Single replacements in a nanobody against a Duganella isomerase

The target is 5-carboxymethyl-2-hydroxymuconate isomerase from Duganella.

Target sequence: MPHLVIEVTRELLPQPGGAKSLLPVLGDIHSEFSHLGFARLEDMKSRVVVQDAALAGGDEEAQFIVATLTTTQDRPHTMQRAMADLIRSRLHQFIESQQLASSWQCCVFFRHVGTEGYIKSQSR

Starting nanobody, numbered sequentially along its chain: QVQLVESGGGLVQPGGRLRLSCAASGFTAGIGMMQWYRQSPGTERELVAAIVLKLDLIDYGDSVKGRFTISRDNAKTTVYLEMNSLKPEDTATYYCSADRGDDEYWGRGTQVTVSS

Structure prediction before any mutation:
């Protein structure tokens, strides 16, 4: 652990590539987390969920990318902000590089569950 | 595999100062964050100060902000806590902790007592 879940509206993803186009960005986030000592590289897990429908207020054309980082341990506020800002910056740069005409938002949540709230099973 | 040893605690009068040290030894590669916590009997453990080592990002507990300073020694994995303007409320066992990803290491603590 940690686990990073990316929820993204379909229009923010490039064609071709779709959700897989985020894999290099997630790889960079994993490497930077490892370099800074936030997580061991082998413990980072990320996945992308594409949203078929979204609403922001009354705006059915809303575009956004939402990242949720879950860890087993609570972190001091400044360290949570450093982790979240690293994720936000990388996702923001990815979407911005596509020069989309539509407006969009990038949001990041930090959560922790404690060691008793996390169980992992593994083949081998 | 990581051992943390605190030192520098003791008895001091109100308004006094102390400097705590936490020396990390063993396999210290990959430690990214180090912290000071404190705990008095019958209370929950409280964050005092924290540092992200490679970024020098620092956080303090509200009750110590402006009076305490965390710092580190780049040549060694050692962190310090300079405690100034000490109050009786600062009396506690002070613990050093270190994080390497989800791996958490703790020292045994050093006692700080502030009384006249």
């Amino acid at each position: 652990m940690p686990h990073l879940v990316i929820e993204v509206t379909r229009e923010l993803l490039p064609q071709p590539g779709g959700a897989k186009s985020l894999l290099p960005v997630l790889g960079d986030i994993h490497s930077e987390f490892s370099h800074l000592g936030f997580a061991r590289l082998e413990d980072m897990k990320s996945r992308v969920v594409v949203q078929d429908a979204a609403l922001a207020g009354g705006d059915e054309e809303a575009q956004f990318i939402v990242a949720t980082l879950t860890t087993t341990q609570d972190r001091p506020h400044t360290m949570q902000r450093a982790m979240a800002d690293l994720i936000r910056s990388r996702l923001h740069q990815f979407i911005e590089s596509q020069q989309l005409a539509s407006s969009w938002q990038c949001c990041v949540f930090f959560r922790h569950v404690g060691t008793e709230g996390y169980i992992k099973s593994q083949s081998r | 595999q990581v051992q943390l040893v605190e030192s520098g605690g003791g008895l001091v009068q109100p308004g006094g100062r102390l400097r705590l040290s936490c020396a990390a030894s063993g396999f210290t590669a990959g430690i990214g964050m180090m912290q000071w916590y404190r705990q008095s009997p019958g209370t929950e453990r409280e964050l005092v100060a924290a540092i992200v080592l490679k970024l020098d990002l620092i956080d303090y507990g509200d009750s110590v902000k402006g009076r305490f300073t965390i710092s580190r020694d780049n040549a060694k994995t050692t962190v310090y806590l300079e405690m100034n303007s000490l109050k009786p409320e600062d009396t506690a066992t002070y613990y050093c902790s270190a994080d390497r990803g989800d791996d958490e290491y703790w020292g045994r603590g050093t006692q700080v007592t502030v009384s006249s």

Every structure and binding verdict here comes from computation, not from experiment.

The first candidate carries I58K, in the binder's CDR2, where the isoleucine only grazes target T78. Does I58K compromise predicted binding relative to the parent, meaning the best design so far (here, the starting nanobody)?

Prediction: Yes, it compromises it. The candidate has no reliable modelled pose, and so faint an original contact does not explain the loss.

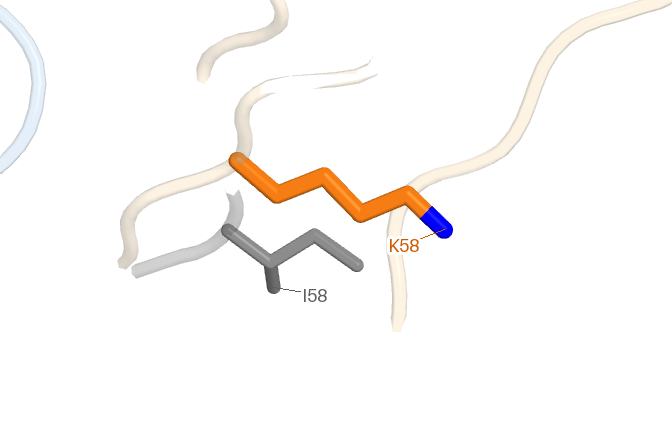
I58K, with the old side chain gray and the new one orange; target residues, blue in these close-ups, are too distant to be drawn here. Only one of the repeated predictions is pictured each time, with dashes for its possible hydrogen bonds; the text goes by what most predictions agree on, which may be fewer bonds.

Binder L55, also in CDR2, rests against target L36. Does the L55F candidate retain, exceed or fall short of the parent's predicted binding?

Prediction: It falls far short. No trustworthy pose emerges. Phenylalanine is hydrophobic too, so the loss suggests that leucine's size and shape matter beside L36.

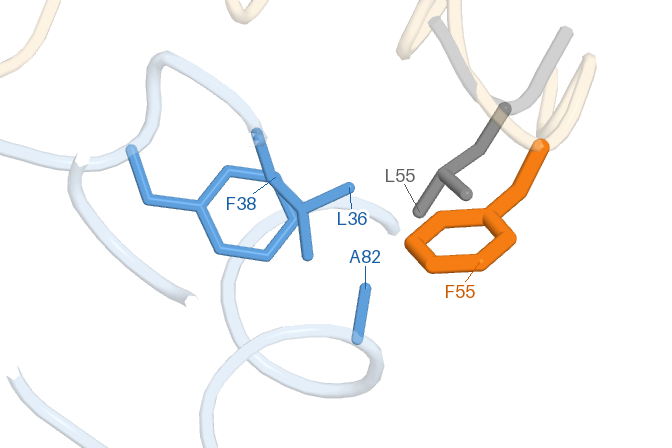
L55F, with target L36, F38 and A82.

L55E puts a carboxylate in place of the same leucine that lies against target L36. Is its predicted binding better, worse or tied with the parent's?

Prediction: Far worse. The candidate cannot be placed with confidence. A charged group probably pays heavily for giving up water at a nonpolar contact.

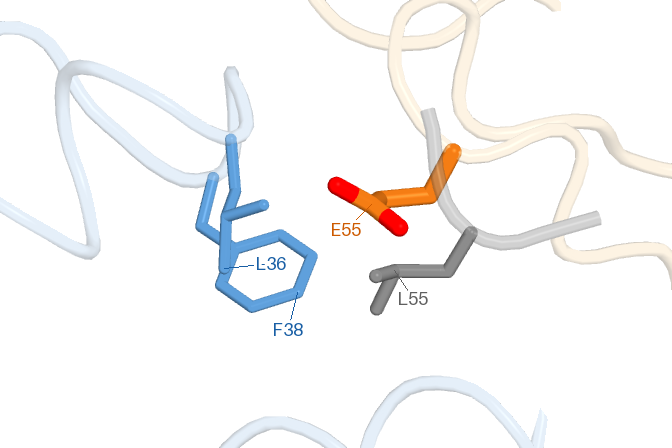
L55E, with target L36 and F38.

In the binder's CDR3, D103 forms a salt bridge with target R40. Does reversing its charge with D103K compromise predicted binding?

Prediction: Yes, it does. The lysine's contacts are uncertain because the pose is, but repulsion from the positive R40 is a plausible cause.

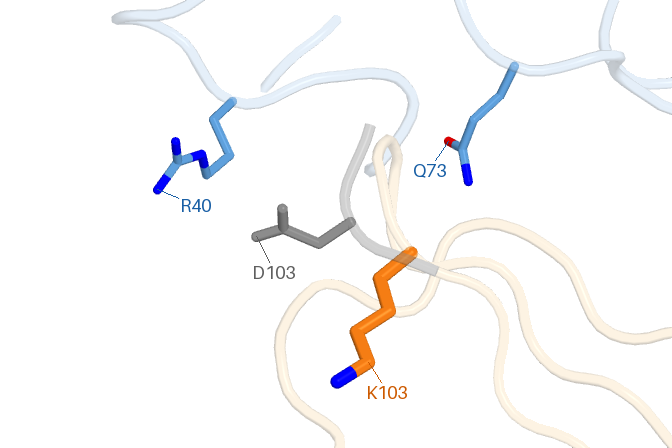
D103K, with target R40 and Q73.

Binder K54, in CDR2, hydrogen bonds to the backbone of target H35 and lies along H35 and L36. Does K54E retain, exceed or fall short of the parent's predicted binding?

Prediction: It falls short, with no dependable pose. Lysine can donate a hydrogen bond to a backbone carbonyl and charged glutamate cannot, which may account for the decline.

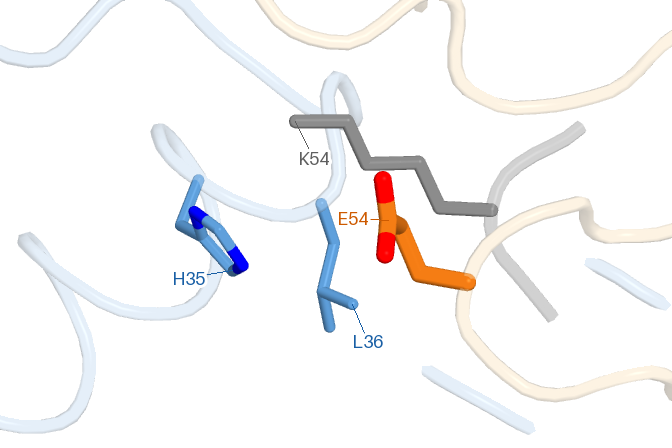
K54E, with target H35 and L36.

G32, in the binder's CDR1, just brushes target L36 and G37. Which tag fits the predicted binding of G32E: better, worse or tie?

Prediction: Worse. The modelled placement is unreliable. Glycine has no side chain, and there may be little room to add one so near the target's backbone.

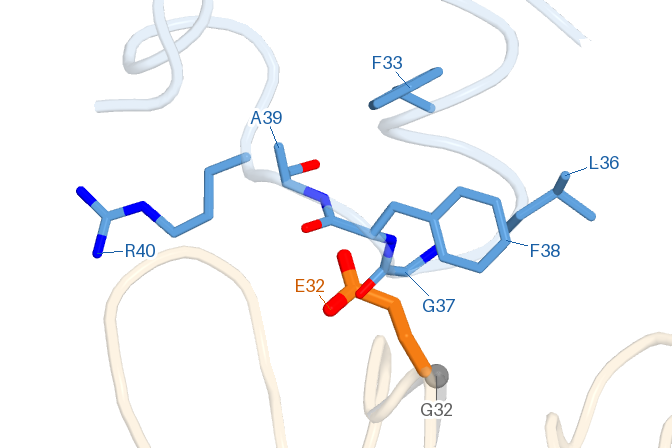
G32E laid onto the parent's pose, with target F33, L36, G37, F38, A39 and R40.

The backbone of binder G101, in CDR3, hydrogen bonds to the backbone of target G37 and also to target R75. Does G101K compromise predicted binding?

Prediction: Yes, severely. No convincing arrangement of the complex results. A long, positive side chain may be hard to accommodate beside the target loop that carries R40.

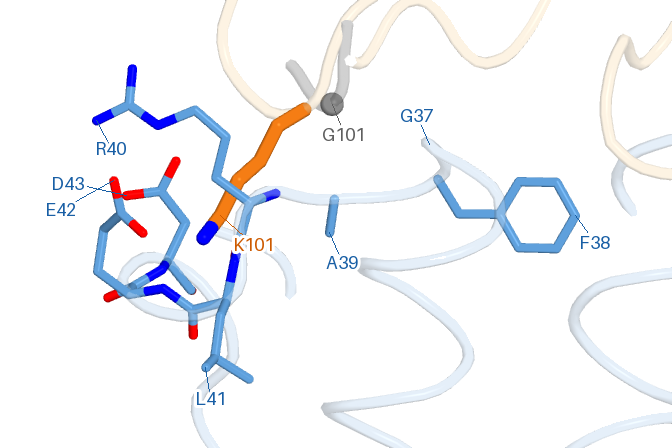
G101K laid onto the parent's pose, with target G37, F38, A39, R40, L41, E42 and D43.

Binder D59, in CDR2, hydrogen bonds to the backbone of target H77 and T78, and both touches and hydrogen bonds to the T78 side chain. Does D59Y retain, exceed or fall short of the parent's predicted binding?

Prediction: It falls far short, and its pose is unresolved. A small carboxylate suits the exposed backbone amides at the start of a helix, and bulky tyrosine probably cannot reproduce that fit.

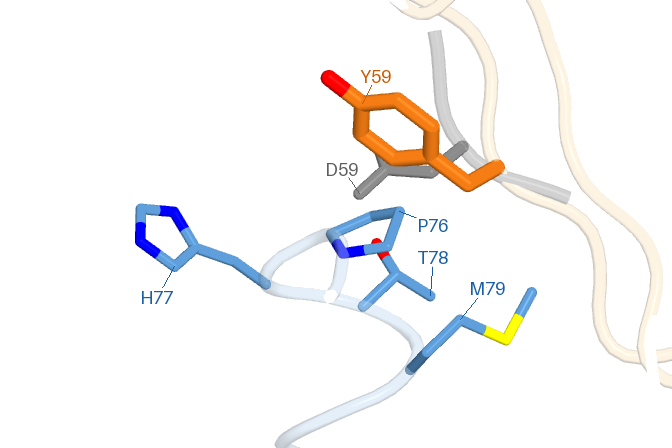
D59Y, with target P76, H77, T78 and M79.

I51, in the binder's CDR2, makes no consistent contact with the target. Is I51V predicted to be better, worse or a tie?

Prediction: A tie, so the parent stays. Valine makes no lasting contact either, and trimming one carbon here apparently matters little to the interface.

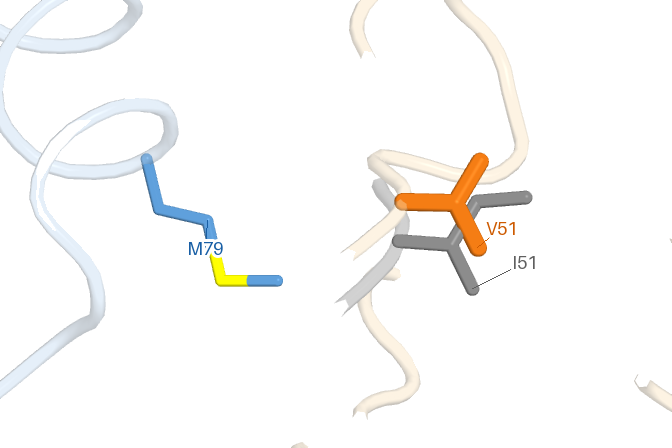
I51V, with target M79.

L55W brings the largest aromatic side chain to the binder position where leucine meets target L36. Does it compromise predicted binding?

Prediction: Yes, by a wide margin, leaving no credible pose. Taken with the phenylalanine and glutamate results, this suggests that the site needs a nonpolar side chain of moderate size.

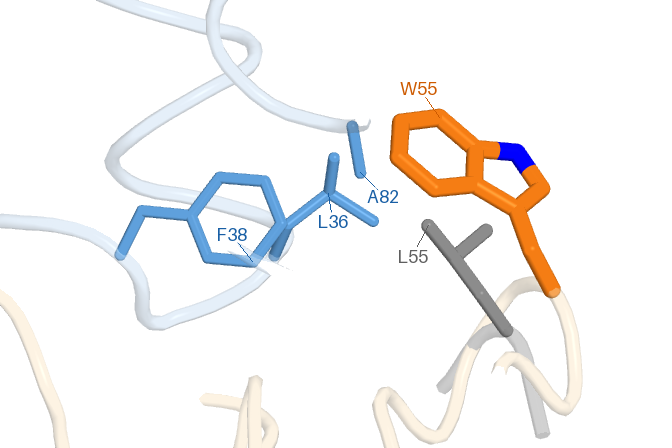
L55W, with target L36, F38 and A82.

Binder E104, in CDR3, leans on target Q73. Does E104D retain, exceed or fall short of the parent's predicted binding?

Prediction: It falls short. The pose is too uncertain to give new contacts. Since the charge is unchanged, aspartate's shorter reach or its effect on the loop's shape may be responsible.

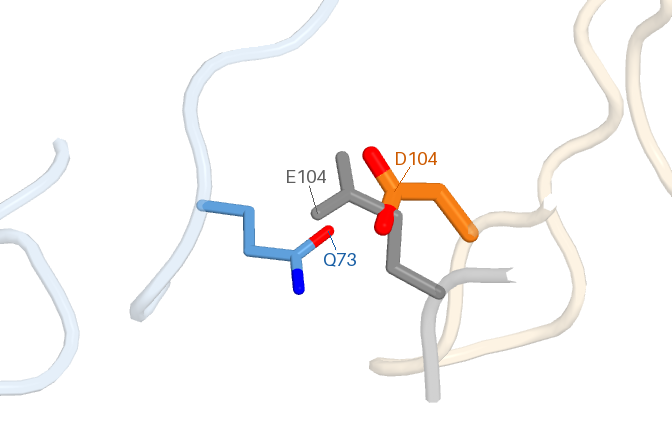
E104D, with target Q73.

G101N adds a short, neutral amide where the binder's glycine makes backbone hydrogen bonds to target G37 and R75. Which tag fits its predicted binding: better, worse or tie?

Prediction: Far better, and this candidate becomes the parent. N101 keeps the backbone bond to G37, settles against target F38, A39 and R40, and hydrogen bonds to the A39 backbone. Its bond to R75 goes. Binder D102 now touches target R75 but loses a backbone bond to target Q73, and binder D103 loses its salt bridge with R40. The closer fit to the target loop seems to outweigh these losses, with asparagine suiting a site that the longer, charged lysine does not.

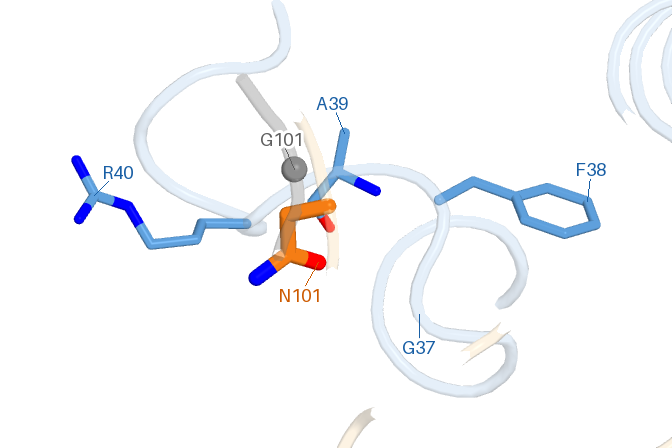
G101N, with target G37, F38, A39 and R40.

Binder D99, in CDR3, pairs with target R75 in the starting design, but in the current parent it lies against target M79. Does D99I compromise predicted binding?

Prediction: No, it is an improvement, and the parent now carries both G101N and D99I. I99 contacts target P76 as well as M79, while binder D102 leaves R75. A hydrophobic side chain likely suits these nonpolar neighbours better than a carboxylate without its salt bridge.

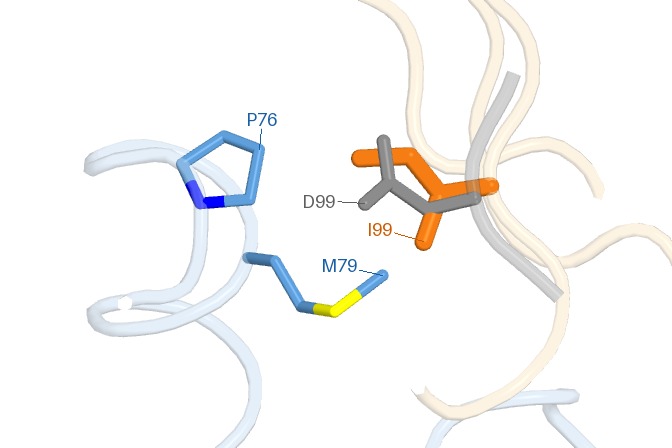
D99I, with target P76 and M79.

In this parent, L57 of the binder's CDR2 sits against target A82. Does L57V retain, exceed or fall short of the parent's predicted binding?

Prediction: It retains it and is not carried forward. V57 only skims target T78, while binder V52 gains contact with T78 and A82, perhaps making up for the shorter side chain.

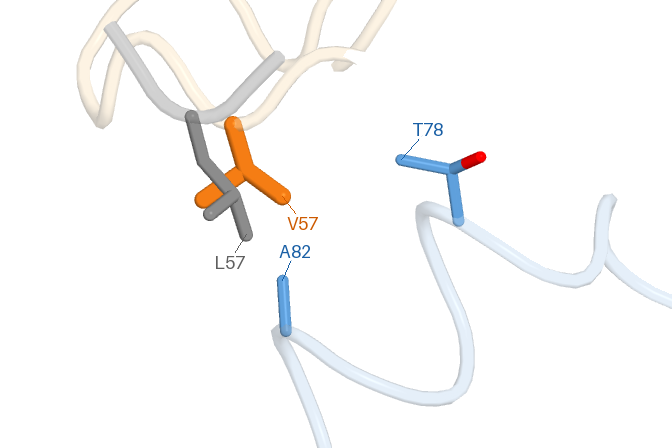
L57V, with target T78 and A82.

Binder K54 still touches target H35 and L36 and hydrogen bonds to the H35 backbone. Is the neutral replacement K54Q predicted to be better, worse or a tie?

Prediction: Worse. Q54 keeps only the L36 contact. Binder V52 picks up target T78 and A82, but binder N101 loses touch with target F38. With glutamate and glutamine both unfavorable, lysine's reach and positive tip appear to matter at H35.

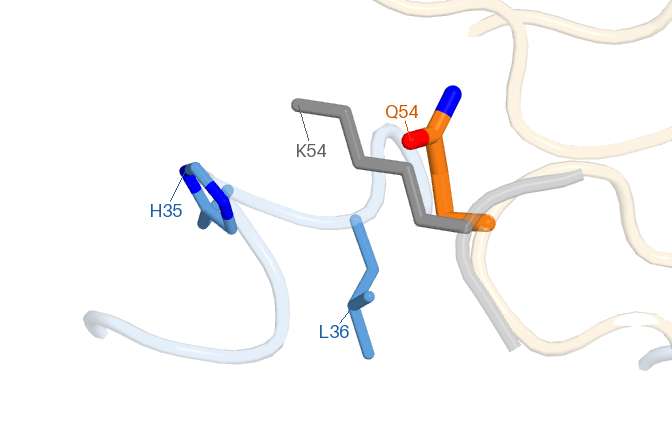
K54Q, with target H35 and L36.

G32I puts a branched hydrophobic side chain where the binder's glycine lightly meets target L36 and G37. Does it compromise predicted binding?

Prediction: Yes, greatly. I32 contacts target G37 and M79, but binder N101 loses its hydrogen bonds to the target backbone at G37 and A39, along with its F38 contact. New bonds from the N101 backbone to target R75 and from binder D102 to target Q73 do not make up for it. As with G32E, added bulk is the likely problem, here apparently prying CDR3 from the target loop.

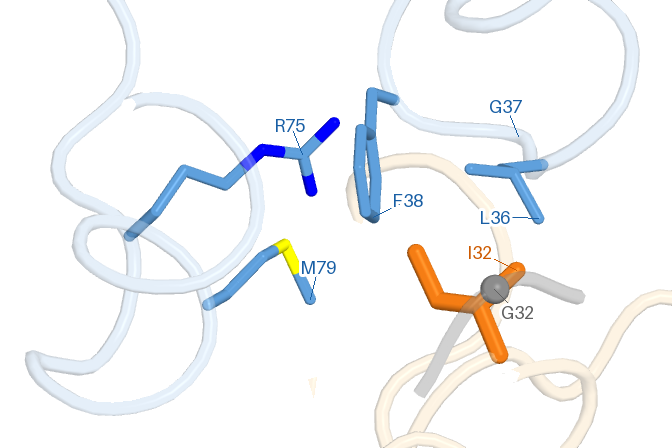
G32I, with target L36, G37, F38, R75 and M79.

D56, in the binder's CDR2, has no persistent partner on the target. Does D56G retain, exceed or fall short of the parent's predicted binding?

Prediction: It retains it, and the parent is unchanged. G56 likewise has no regular partner, and binder V52 gains contact with target T78 and A82. The aspartate side chain seems dispensable for the interface.

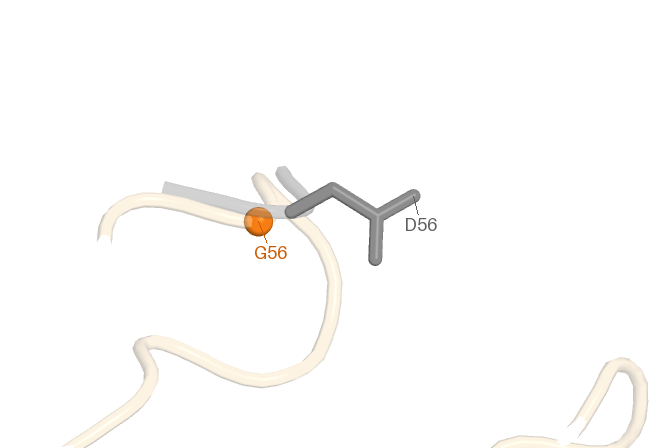
D56G, with no target residue near enough to be drawn.

Binder N101 hydrogen bonds to the target backbone at G37 and A39 and nestles against F38, A39 and R40. Which tag fits the predicted binding of N101V: better, worse or tie?

Prediction: Worse. V101 keeps the backbone bond to G37 and still touches F38 and A39, but the A39 hydrogen bond and the R40 contact vanish. Valine is similar in size yet has no polar side-chain group, which points to the amide as part of asparagine's advantage.

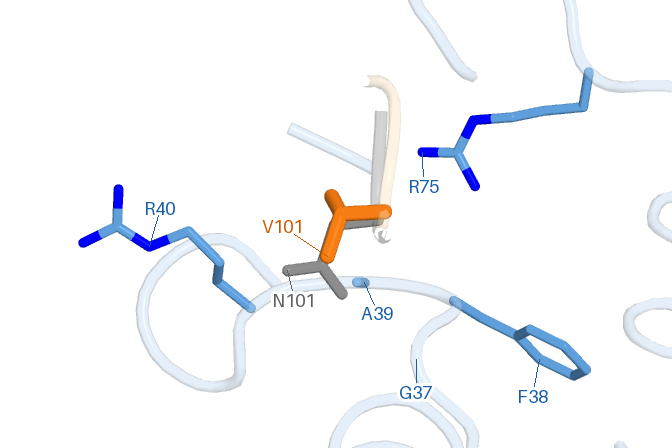
N101V, with target G37, F38, A39, R40 and R75.

M33, in the binder's CDR1, lies across target P76, T78 and M79. Does M33S compromise predicted binding?

Prediction: No, it matches the parent, which stays in place. S33 makes only glancing contact with P76 and M79, and binder D59 loses its hydrogen bond to T78 and a salt bridge that it makes with target R81 in the parent. Binder V52 gains contact with T78 and M79, which may compensate, though the contacts do not fully explain the tie.

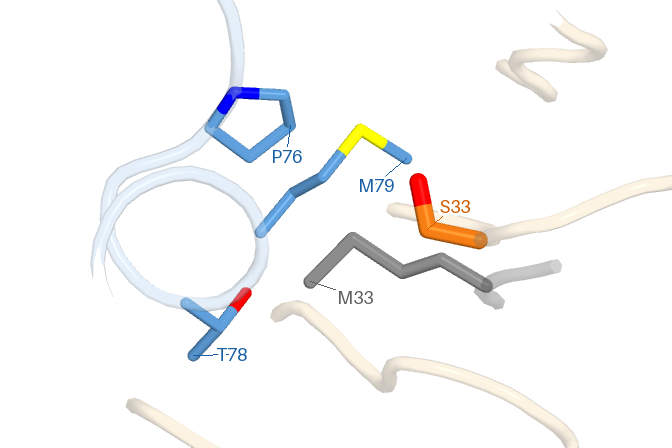
M33S, with target P76, T78 and M79.

The best design overall carries G101N and D99I. It is predicted to bind far better than the starting nanobody, with moderate confidence in its modelled interface.

Final sequence: QVQLVESGGGLVQPGGRLRLSCAASGFTAGIGMMQWYRQSPGTERELVAAIVLKLDLIDYGDSVKGRFTISRDNAKTTVYLEMNSLKPEDTATYYCSAIRNDDEYWGRGTQVTVSS

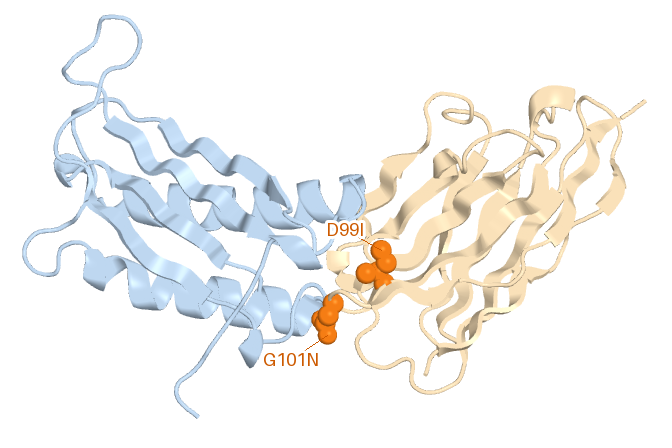
The whole final complex, with the target pale blue, the binder pale orange and the side chains changed by D99I and G101N as orange spheres.

The predictions favor a binder that engages two stretches of this target, H35 to R40 and P76 to A82. On the first, they favor hydrogen bonds to the target's backbone, supported by close packing. Binder position 101 does best with a short neutral amide, its backbone bonding to target G37 and its side chain to A39. Position 54 prefers lysine, which reaches target H35, and position 55 prefers leucine against target L36. Glycine at binder position 32 seems to leave room for this fit.

On the second stretch, the predictions favor a hydrophobic side chain at binder position 99, against target P76 and M79, and aspartate over tyrosine at position 59, beside target T78 and R81. Binder M33, Q35, A50, V52 and L57 add further packing across the interface, although smaller side chains at 33 and 57 are tolerated, as are the replacements tried at 51 and 56.

The binder changes most strongly disfavored in the predictions are aromatic or acidic residues at 55, tyrosine at 59, lysine at 101 and isoleucine at 32. Glutamate at 32, glutamate or glutamine at 54 and valine in place of N101 are also best avoided, as are I58K, D103K and E104D, each tried only on the starting design. Added hydrophobic contact is expected to help where it meets nonpolar target residues and leaves the hydrogen bonds to the target's G37 and A39 intact.